Engineer: The binder covers a patch of beta strands and neighbouring loops on a reverse transcriptase-like protein from Carnobacteriaceae.

The target, possibly one domain of that protein: MIKMYIDAACSIPPQRIGIGIVIYKDKQQQQLSIPLNKALNNHEAEYEAIYQGLCYLIEKELHHDIVLIYSDSKVVVTALNRKSAKNSWQQPYLDKILPLLNQLHHYYIEWFSDKENKMPDILAKRALTLRE

The starting minibinder, 65 residues long: SATDRGIEVNRLILAYEPDDLEELRGLARRQLRAVSRGDVDRRRQLRSLIRVIDRAIPEYRRANQ

Predicted structure:
Amino acid sequence: MIKMYIDAACSIPPQRIGIGIVIYKDKQQQQLSIPLNKALNNHEAEYEAIYQGLCYLIEKELHHDIVLIYSDSKVVVTALNRKSAKNSWQQPYLDKILPLLNQLHHYYIEWFSDKENKMPDILAKRALTLRE
Amino acid sequence: SATDRGIEVNRLILAYEPDDLEELRGLARRQLRAVSRGDVDRRRQLRSLIRVIDRAIPEYRRANQ
Repeated sequence: MIKMYIDAACSIPPQRIGIGIVIYKDKQQQQLSIPLNKALNNHEAEYEAIYQGLCYLIEKELHHDIVLIYSDSKVVVTALNRKSAKNSWQQPYLDKILPLLNQLHHYYIEWFSDKENKMPDILAKRALTLRE
Repeated sequence: SATDRGIEVNRLILAYEPDDLEELRGLARRQLRAVSRGDVDRRRQLRSLIRVIDRAIPEYRRANQ
């Protein structure tokens, strides 16, 4: 069973995002801090973070197990579970994320409170200090 | 196919500890409230997972008495 916790942070002024990812497998964890030079708002940044996390899981061949995906964005979690979104700006993110979810045989997407796990936020903020 | 995925998940969870099975069952029940009612295949997969876990937990406890 794979558990992936995801968060994103936006720079001030908005020029960059930091992506934080924690992957738990077999009582071990992998921690990722990924800087991106994109001027995204908080909701867009969360979508981008999930996209990057899924790309990582597939690249590392971790997608053959049951995958639990955790995000602290209710907007993103709701849209991905419904496979639809209310706002047109969300559709490009659904279009690139849903095909990756289809490559996972067994996945579940759930909201989490930052009180349950603070590590993704720490990693996302750390990523803002990294270059490229 | 939905049948092949059901068989695959049954094999995967046989190696899971009871605490992980309970966590996954709780998550699957919450997911039934989050997934679109029109997503018939997704909802069937979730219900099947709950049934498999419900059977596996008592069998594990009996085997370890």

How do they meet?

Analyst: The target offers nonpolar surface at Met1, Ile66, Leu68 and Tyr108, with charges at Lys3, Asp65 and Glu110. All three binder helices reach the patch. Every structure and outcome here is computed, with no experimental measurement behind it.

Engineer: The first round is Y16E+Q31M+R42H. Binder Tyr16 touches target Met1, Asp65 and Ile66, while binder Gln31 and Arg42 meet target Tyr108 and hydrogen-bond to nearby backbone.

Analyst: The ranking hardly moves, so the start remains the working design. Glu16 faces the like charge of target Asp65, and Met31 and His42 lack the backbone bonds. A new salt bridge from binder Asp20 to target Lys3 may compensate.

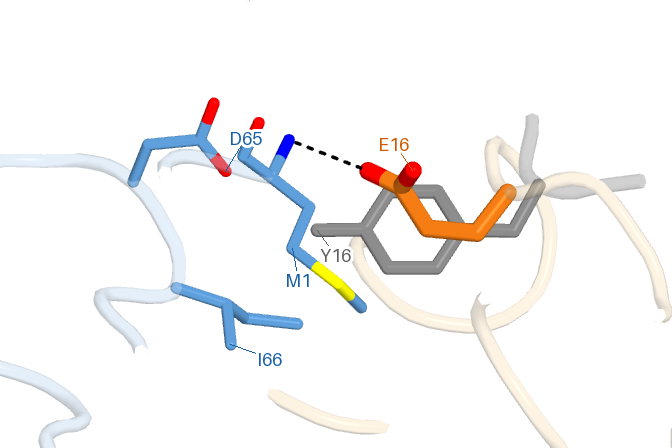
Y16E with target Met1, Asp65 and Ile66, showing the old side chain in gray, the new in orange and target residues in blue. Only one of the repeated predictions is pictured each time, with dashes for its possible hydrogen bonds; some don't hold up in repeat predictions, and the text doesn't count them.

Engineer: What about L27F+Q45F? Binder Leu27 rests on target Leu68 and Tyr108, and binder Gln45 has no steady partner.

Analyst: The pair is predicted to be harmless but is not kept. Phe27 also reaches target Tyr70 and Glu110, and Phe45 finds target His106, perhaps offset by contacts lost elsewhere.

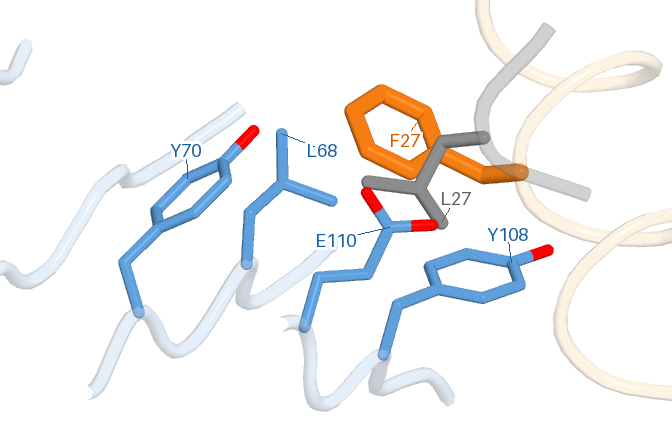
L27F with target Leu68, Tyr70, Tyr108 and Glu110.

Engineer: And I13L, where the helix 1 isoleucine grazes target Ile66?

Analyst: It ranks level and is set aside. Leucine is just as peripheral, which probably explains it.

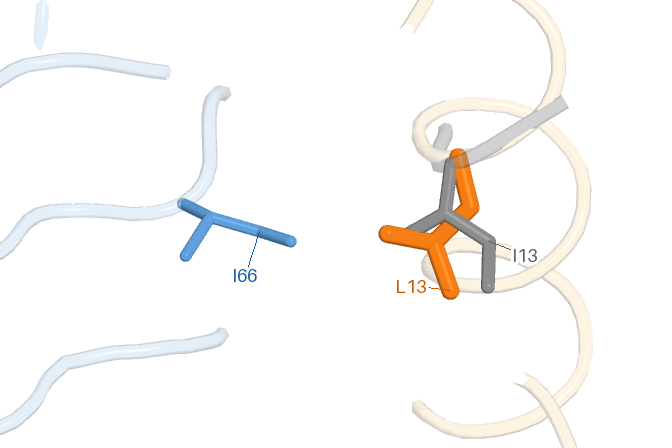
I13L beside target Ile66.

Engineer: V35A trims a loop valine that brushes target Asn81. What happens?

Analyst: It outperforms the start in silico and becomes the working design. Ala35 has no steady contact, but binder Glu8, Leu12 and Asp20 gain target His106, Asp65 and Lys3 respectively, while some helix 2 packing goes. The benefit may come indirectly, from a shifted pose.

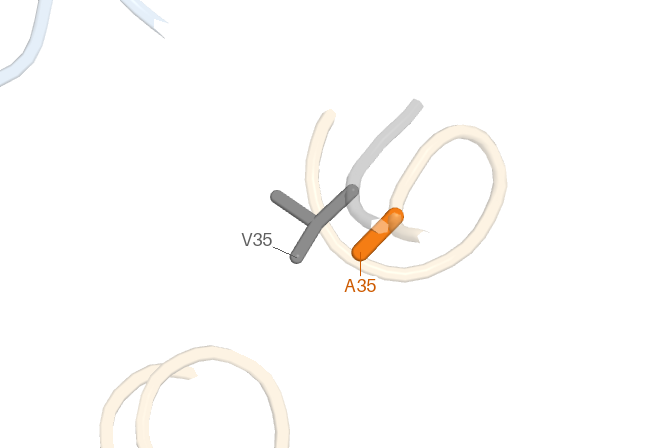
V35A with the old binder laid onto the new pose, and no target residue close enough to draw.

Engineer: L24V shortens a helix 2 leucine lying against target Met1, Ile66 and Tyr108.

Analyst: The modelled interaction gets much weaker. Valine loses target Ile66, and helix 1 loses its contacts with target His106. Leucine's reach probably helps seat the binder, and valine also suits helices less well.

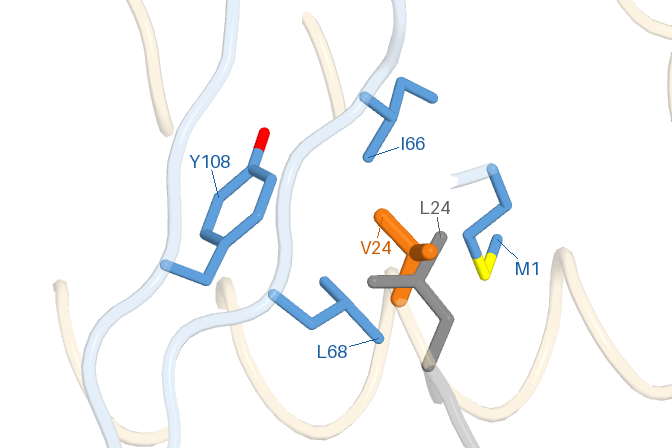
L24V with target Met1, Ile66, Leu68 and Tyr108.

Engineer: R5K+L24R+L27Q changes that leucine again, along with binder Arg5, on target His106, and binder Leu27, now on target Leu68, Tyr70, Tyr108 and Glu110.

Analyst: It ranks far worse, and no reliable binding arrangement emerges. Polar groups are plausibly costly to bury against this greasy surface, though no single mutation can be blamed.

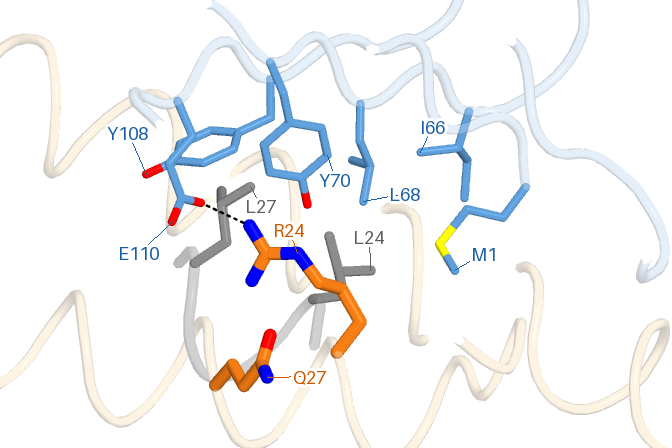
L24R and L27Q with target Met1, Ile66, Leu68, Tyr70, Tyr108 and Glu110.

Engineer: How does E23D+Q31M fare? Binder Glu23 pairs with target Lys3, touches Leu68 and hydrogen-bonds to Tyr70. Binder Gln31 bonds to the backbone of target Ile109.

Analyst: It underperforms badly in silico. Asp23 keeps the salt bridge but loses the other partners, and Met31 shifts to target Tyr108 and Glu110. Helix 1 also sheds contacts. Q31M appeared earlier in a neutral combination, so the cause is uncertain.

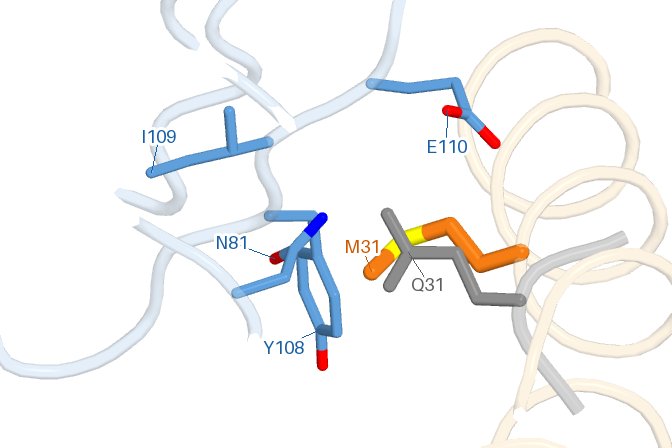
Q31M with target Asn81, Tyr108, Ile109 and Glu110.

Engineer: R5A+E23L replaces the arginine on target His106 and the glutamate on target Lys3, Leu68 and Tyr70.

Analyst: This is predicted to be very harmful. Ala5 has no steady contact, and Leu23 retains only target Leu68. Leucine can supply neither salt bridge nor hydrogen bond, a likely cost, although R5A may contribute.

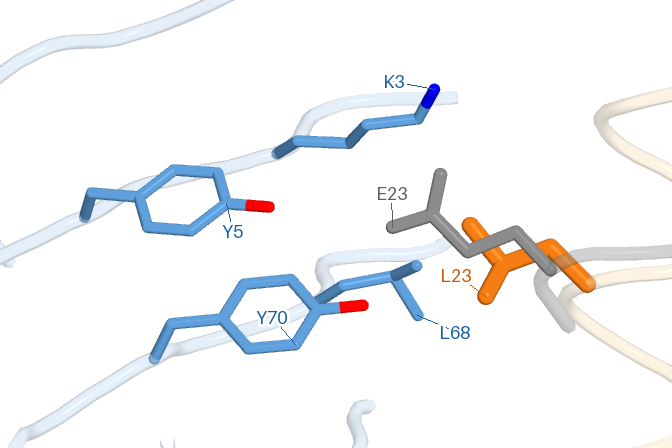
E23L with target Lys3, Tyr5, Leu68 and Tyr70.

Engineer: E23D+L49M shortens that same glutamate and changes a helix 3 leucine touching target Tyr108.

Analyst: The ranking is about even, and the working design stays. Asp23 keeps its bridge to target Lys3, and Met49 still meets target Tyr108. Aspartate is tolerable here, so the earlier drop with E23D seems to depend on the combination.

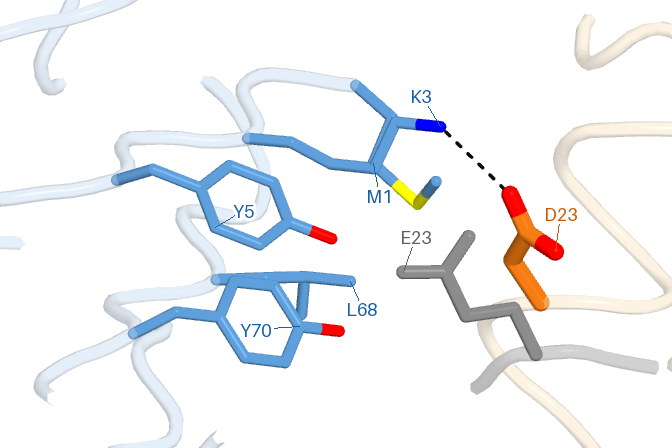
E23D with target Met1, Lys3, Tyr5, Leu68 and Tyr70.

Engineer: What of D20G? Binder Asp20, in helix 2, touches target Met1 and pairs with Lys3.

Analyst: It ranks worse. Gly20 scarcely reaches target Met1 and has no charge to offer. The missing salt bridge and a more flexible helix are both plausible reasons.

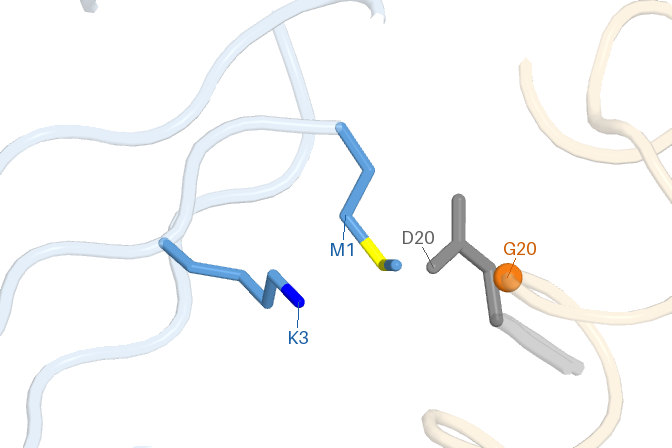
D20G with target Met1 and Lys3.

Engineer: D20N+L24G alters that aspartate together with the leucine on target Met1, Ile66 and Tyr108.

Analyst: The variant underperforms severely in silico and cannot be placed with confidence. Removing both a charge and a nonpolar anchor probably leaves helix 2 too little to hold with.

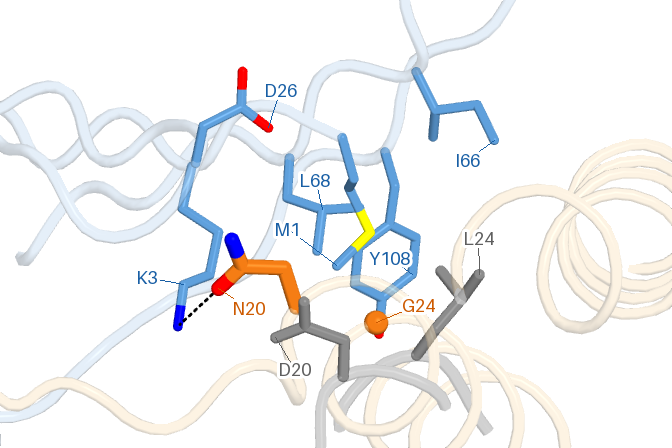
L24G and D20N with target Met1, Lys3, Asp26, Ile66, Leu68 and Tyr108.

Engineer: E17K reverses a binder loop charge that pairs with target Lys27.

Analyst: It is predicted to be harmless, though not adopted. The salt bridge gives way to neighbouring positive charges, suggesting that this pairing contributes little.

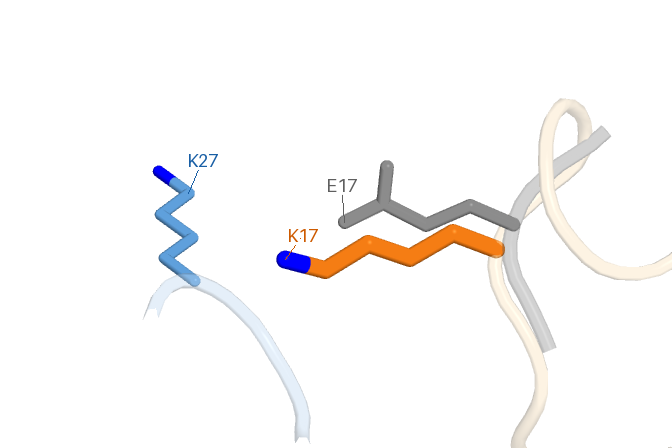
E17K beside target Lys27.

Engineer: And E23Q+L46A+L49I? The glutamate meets target Lys3, Leu68 and Tyr70, and both helix 3 leucines lean on target Tyr108.

Analyst: The modelled interaction gets weaker. Gln23 keeps those partners, with a hydrogen bond replacing the salt bridge. Ile49 holds target Tyr108, but Ala46 hardly reaches it. Lost charge or lost packing could be responsible.

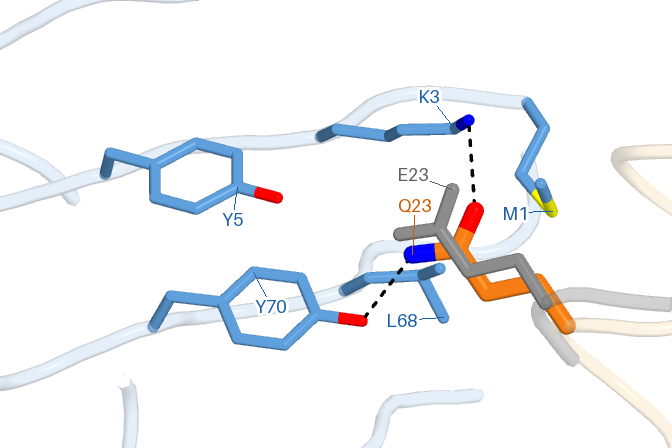
E23Q with target Met1, Lys3, Tyr5, Leu68 and Tyr70.

Engineer: E17T+R30Q changes the binder's salt-bridge partners for target Lys27 and Glu110, respectively.

Analyst: It ranks far worse, with no trustworthy pose to inspect. Since position 17 tolerated charge reversal, suspicion falls on losing binder Arg30, but that mutation is not tested alone.

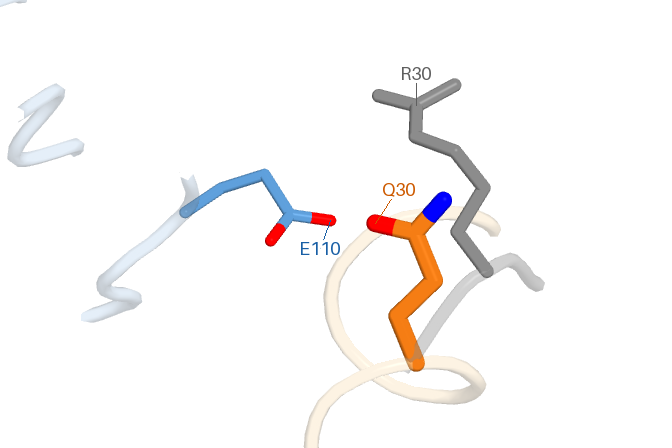
R30Q beside target Glu110.

Engineer: Next is V9L+Y16L. Binder Val9, in helix 1, touches target His106. The loop tyrosine rests on target Met1 and Ile66 and hydrogen-bonds to Asp65.

Analyst: The modelled interaction gets stronger, and both mutations join the working design. Leu16 keeps only target Met1. Binder Leu9 and Leu12 gain target Ile66, while binder Leu24 loses it and target Met1. Closer packing by helix 1 may explain the pair's gain.

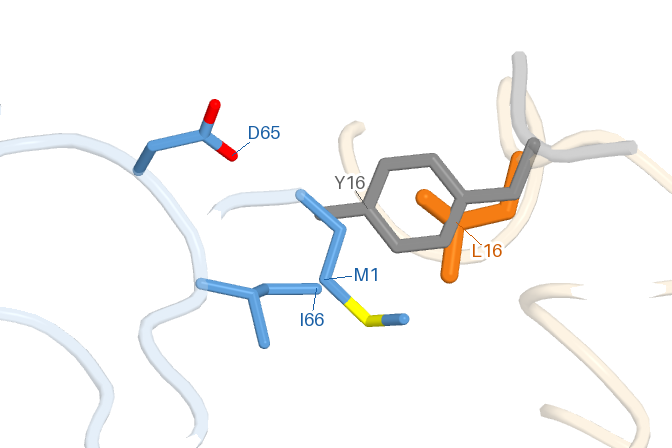
Y16L with target Met1, Asp65 and Ile66.

Engineer: L9R then replaces the new leucine on target Ile66 and His106.

Analyst: There is no real change in rank, and Leu9 stays. Arg9 keeps only target His106, so the Ile66 contact from this position seems dispensable.

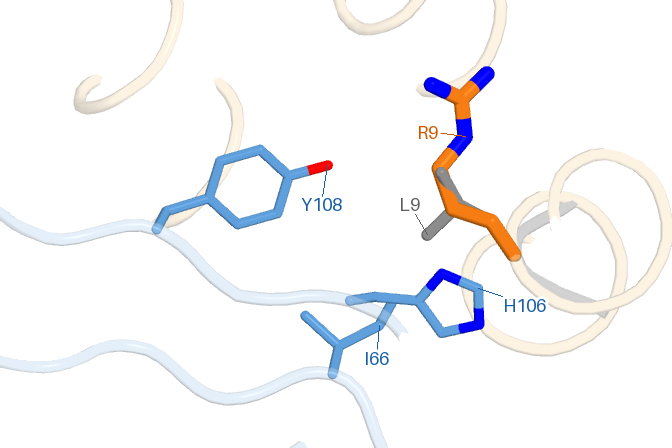
L9R with target Ile66, His106 and Tyr108.

Engineer: How about L24I+L27P? Both binder leucines touch target Tyr108, and Leu27 also meets target Leu68 and Glu110.

Analyst: The pair is predicted to be strongly harmful. Ile24 reaches more of the nonpolar patch, but Pro27 retains only target Glu110, and binder Asp20 loses its salt bridge. Proline probably distorts helix 2, though its effect is not isolated.

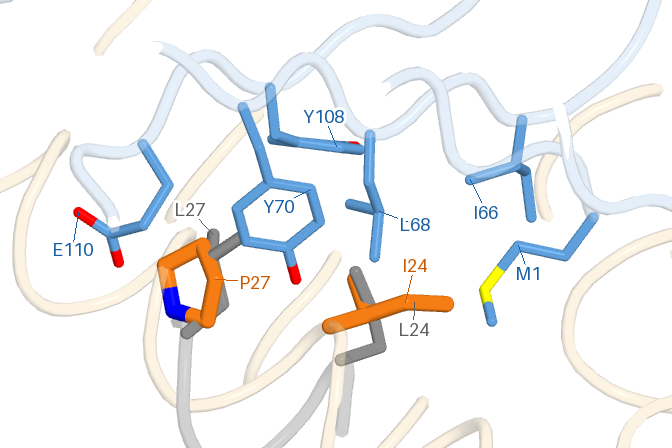
L24I and L27P with target Met1, Ile66, Leu68, Tyr70, Tyr108 and Glu110.

Engineer: In R5F+L12I+R42A, binder Arg5 starts on target His105, Leu12 on target Asp65 and Ile66, and Arg42 at the fringe of target Tyr108.

Analyst: It performs comparably in silico and is not carried forward. Phe5 adds target His106, Ile12 keeps the same partners, and Ala42 has none. These positions appear permissive.

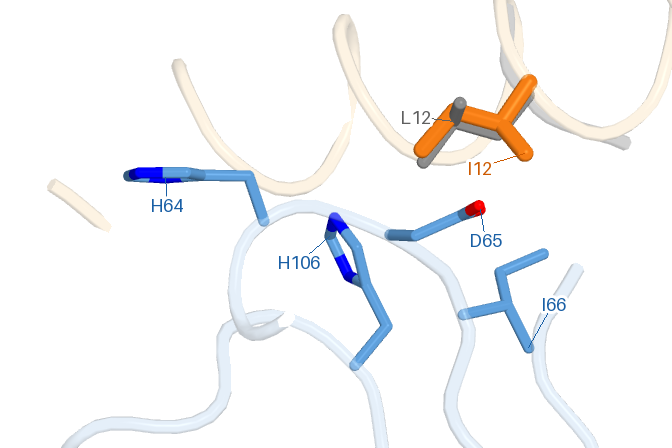
L12I with target His64, Asp65, Ile66 and His106.

Engineer: And L27A+Q45F+Y60A? Binder Leu27 lies on target Leu68, Tyr108 and Glu110, while Gln45 and Tyr60 in binder helix 3 have no steady partners.

Analyst: It ranks better and becomes the working design. Ala27 touches only target Glu110, Phe45 skims target Tyr108, and Ala60 makes no steady contact. Binder Leu24 regains target Ile66, and binder Gln31 adds a hydrogen bond to target Glu110. A smaller residue 27 may let helix 2 settle, but the credit belongs to the whole set.

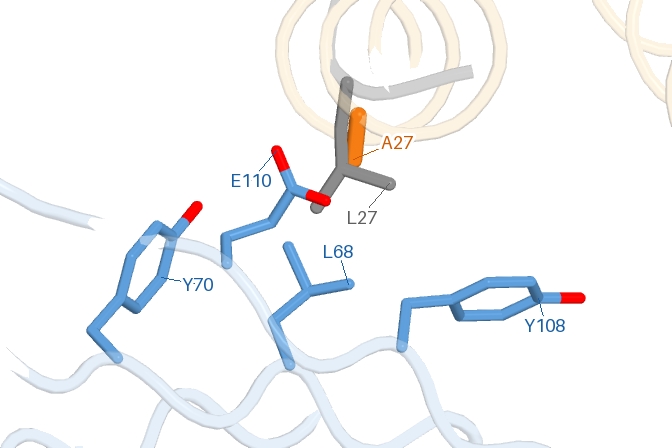
L27A with target Leu68, Tyr70, Tyr108 and Glu110.

Engineer: Which design is best overall?

Analyst: That one, which carries V9L+Y16L+L27A+V35A+Q45F+Y60A. It ranks far better than the start, with a confidently predicted interface.

Its sequence: SATDRGIELNRLILALEPDDLEELRGAARRQLRAASRGDVDRRRFLRSLIRVIDRAIPEARRANQ

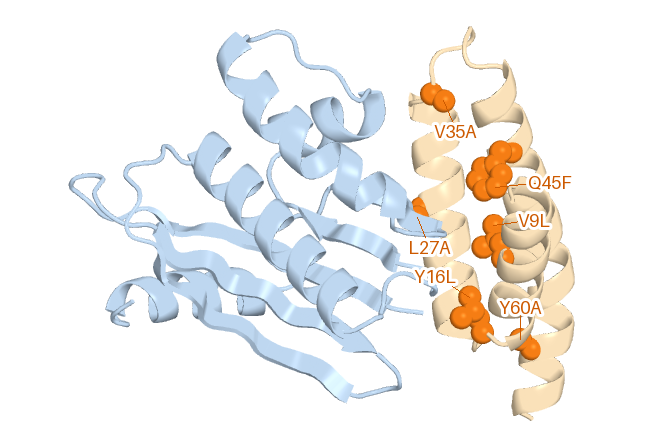
The final complex, with the target pale blue, the binder pale orange and side chains that differ from the start as orange spheres.

Engineer: What does this target want from a binder?

Analyst: The predictions favor an intact helix 2 with a nonpolar anchor between charged partners. Binder Leu24 covers target Ile66 and Tyr108. Acidic residues at binder positions 20 and 23 face target Lys3, with glutamate at 23 also reaching target Tyr70. Binder Arg30 pairs with target Glu110, and binder Gln31 bonds to that residue and the target's Ile109 backbone. Single mutations support Leu24 and Asp20, while the rest is inferred from combinations.

Around that core, binder Glu8 bonds to target His105 and His106, and leucines at binder positions 9, 12, 16 and 49 add packing, with room for substitution. Position 27 accepts alanine, leucine or phenylalanine in the combinations seen. The predictions disfavor shrinking Leu24, and variants that remove the charges at 20, 23 or 30, put polar residues at 24 and 27, or bring proline into helix 2.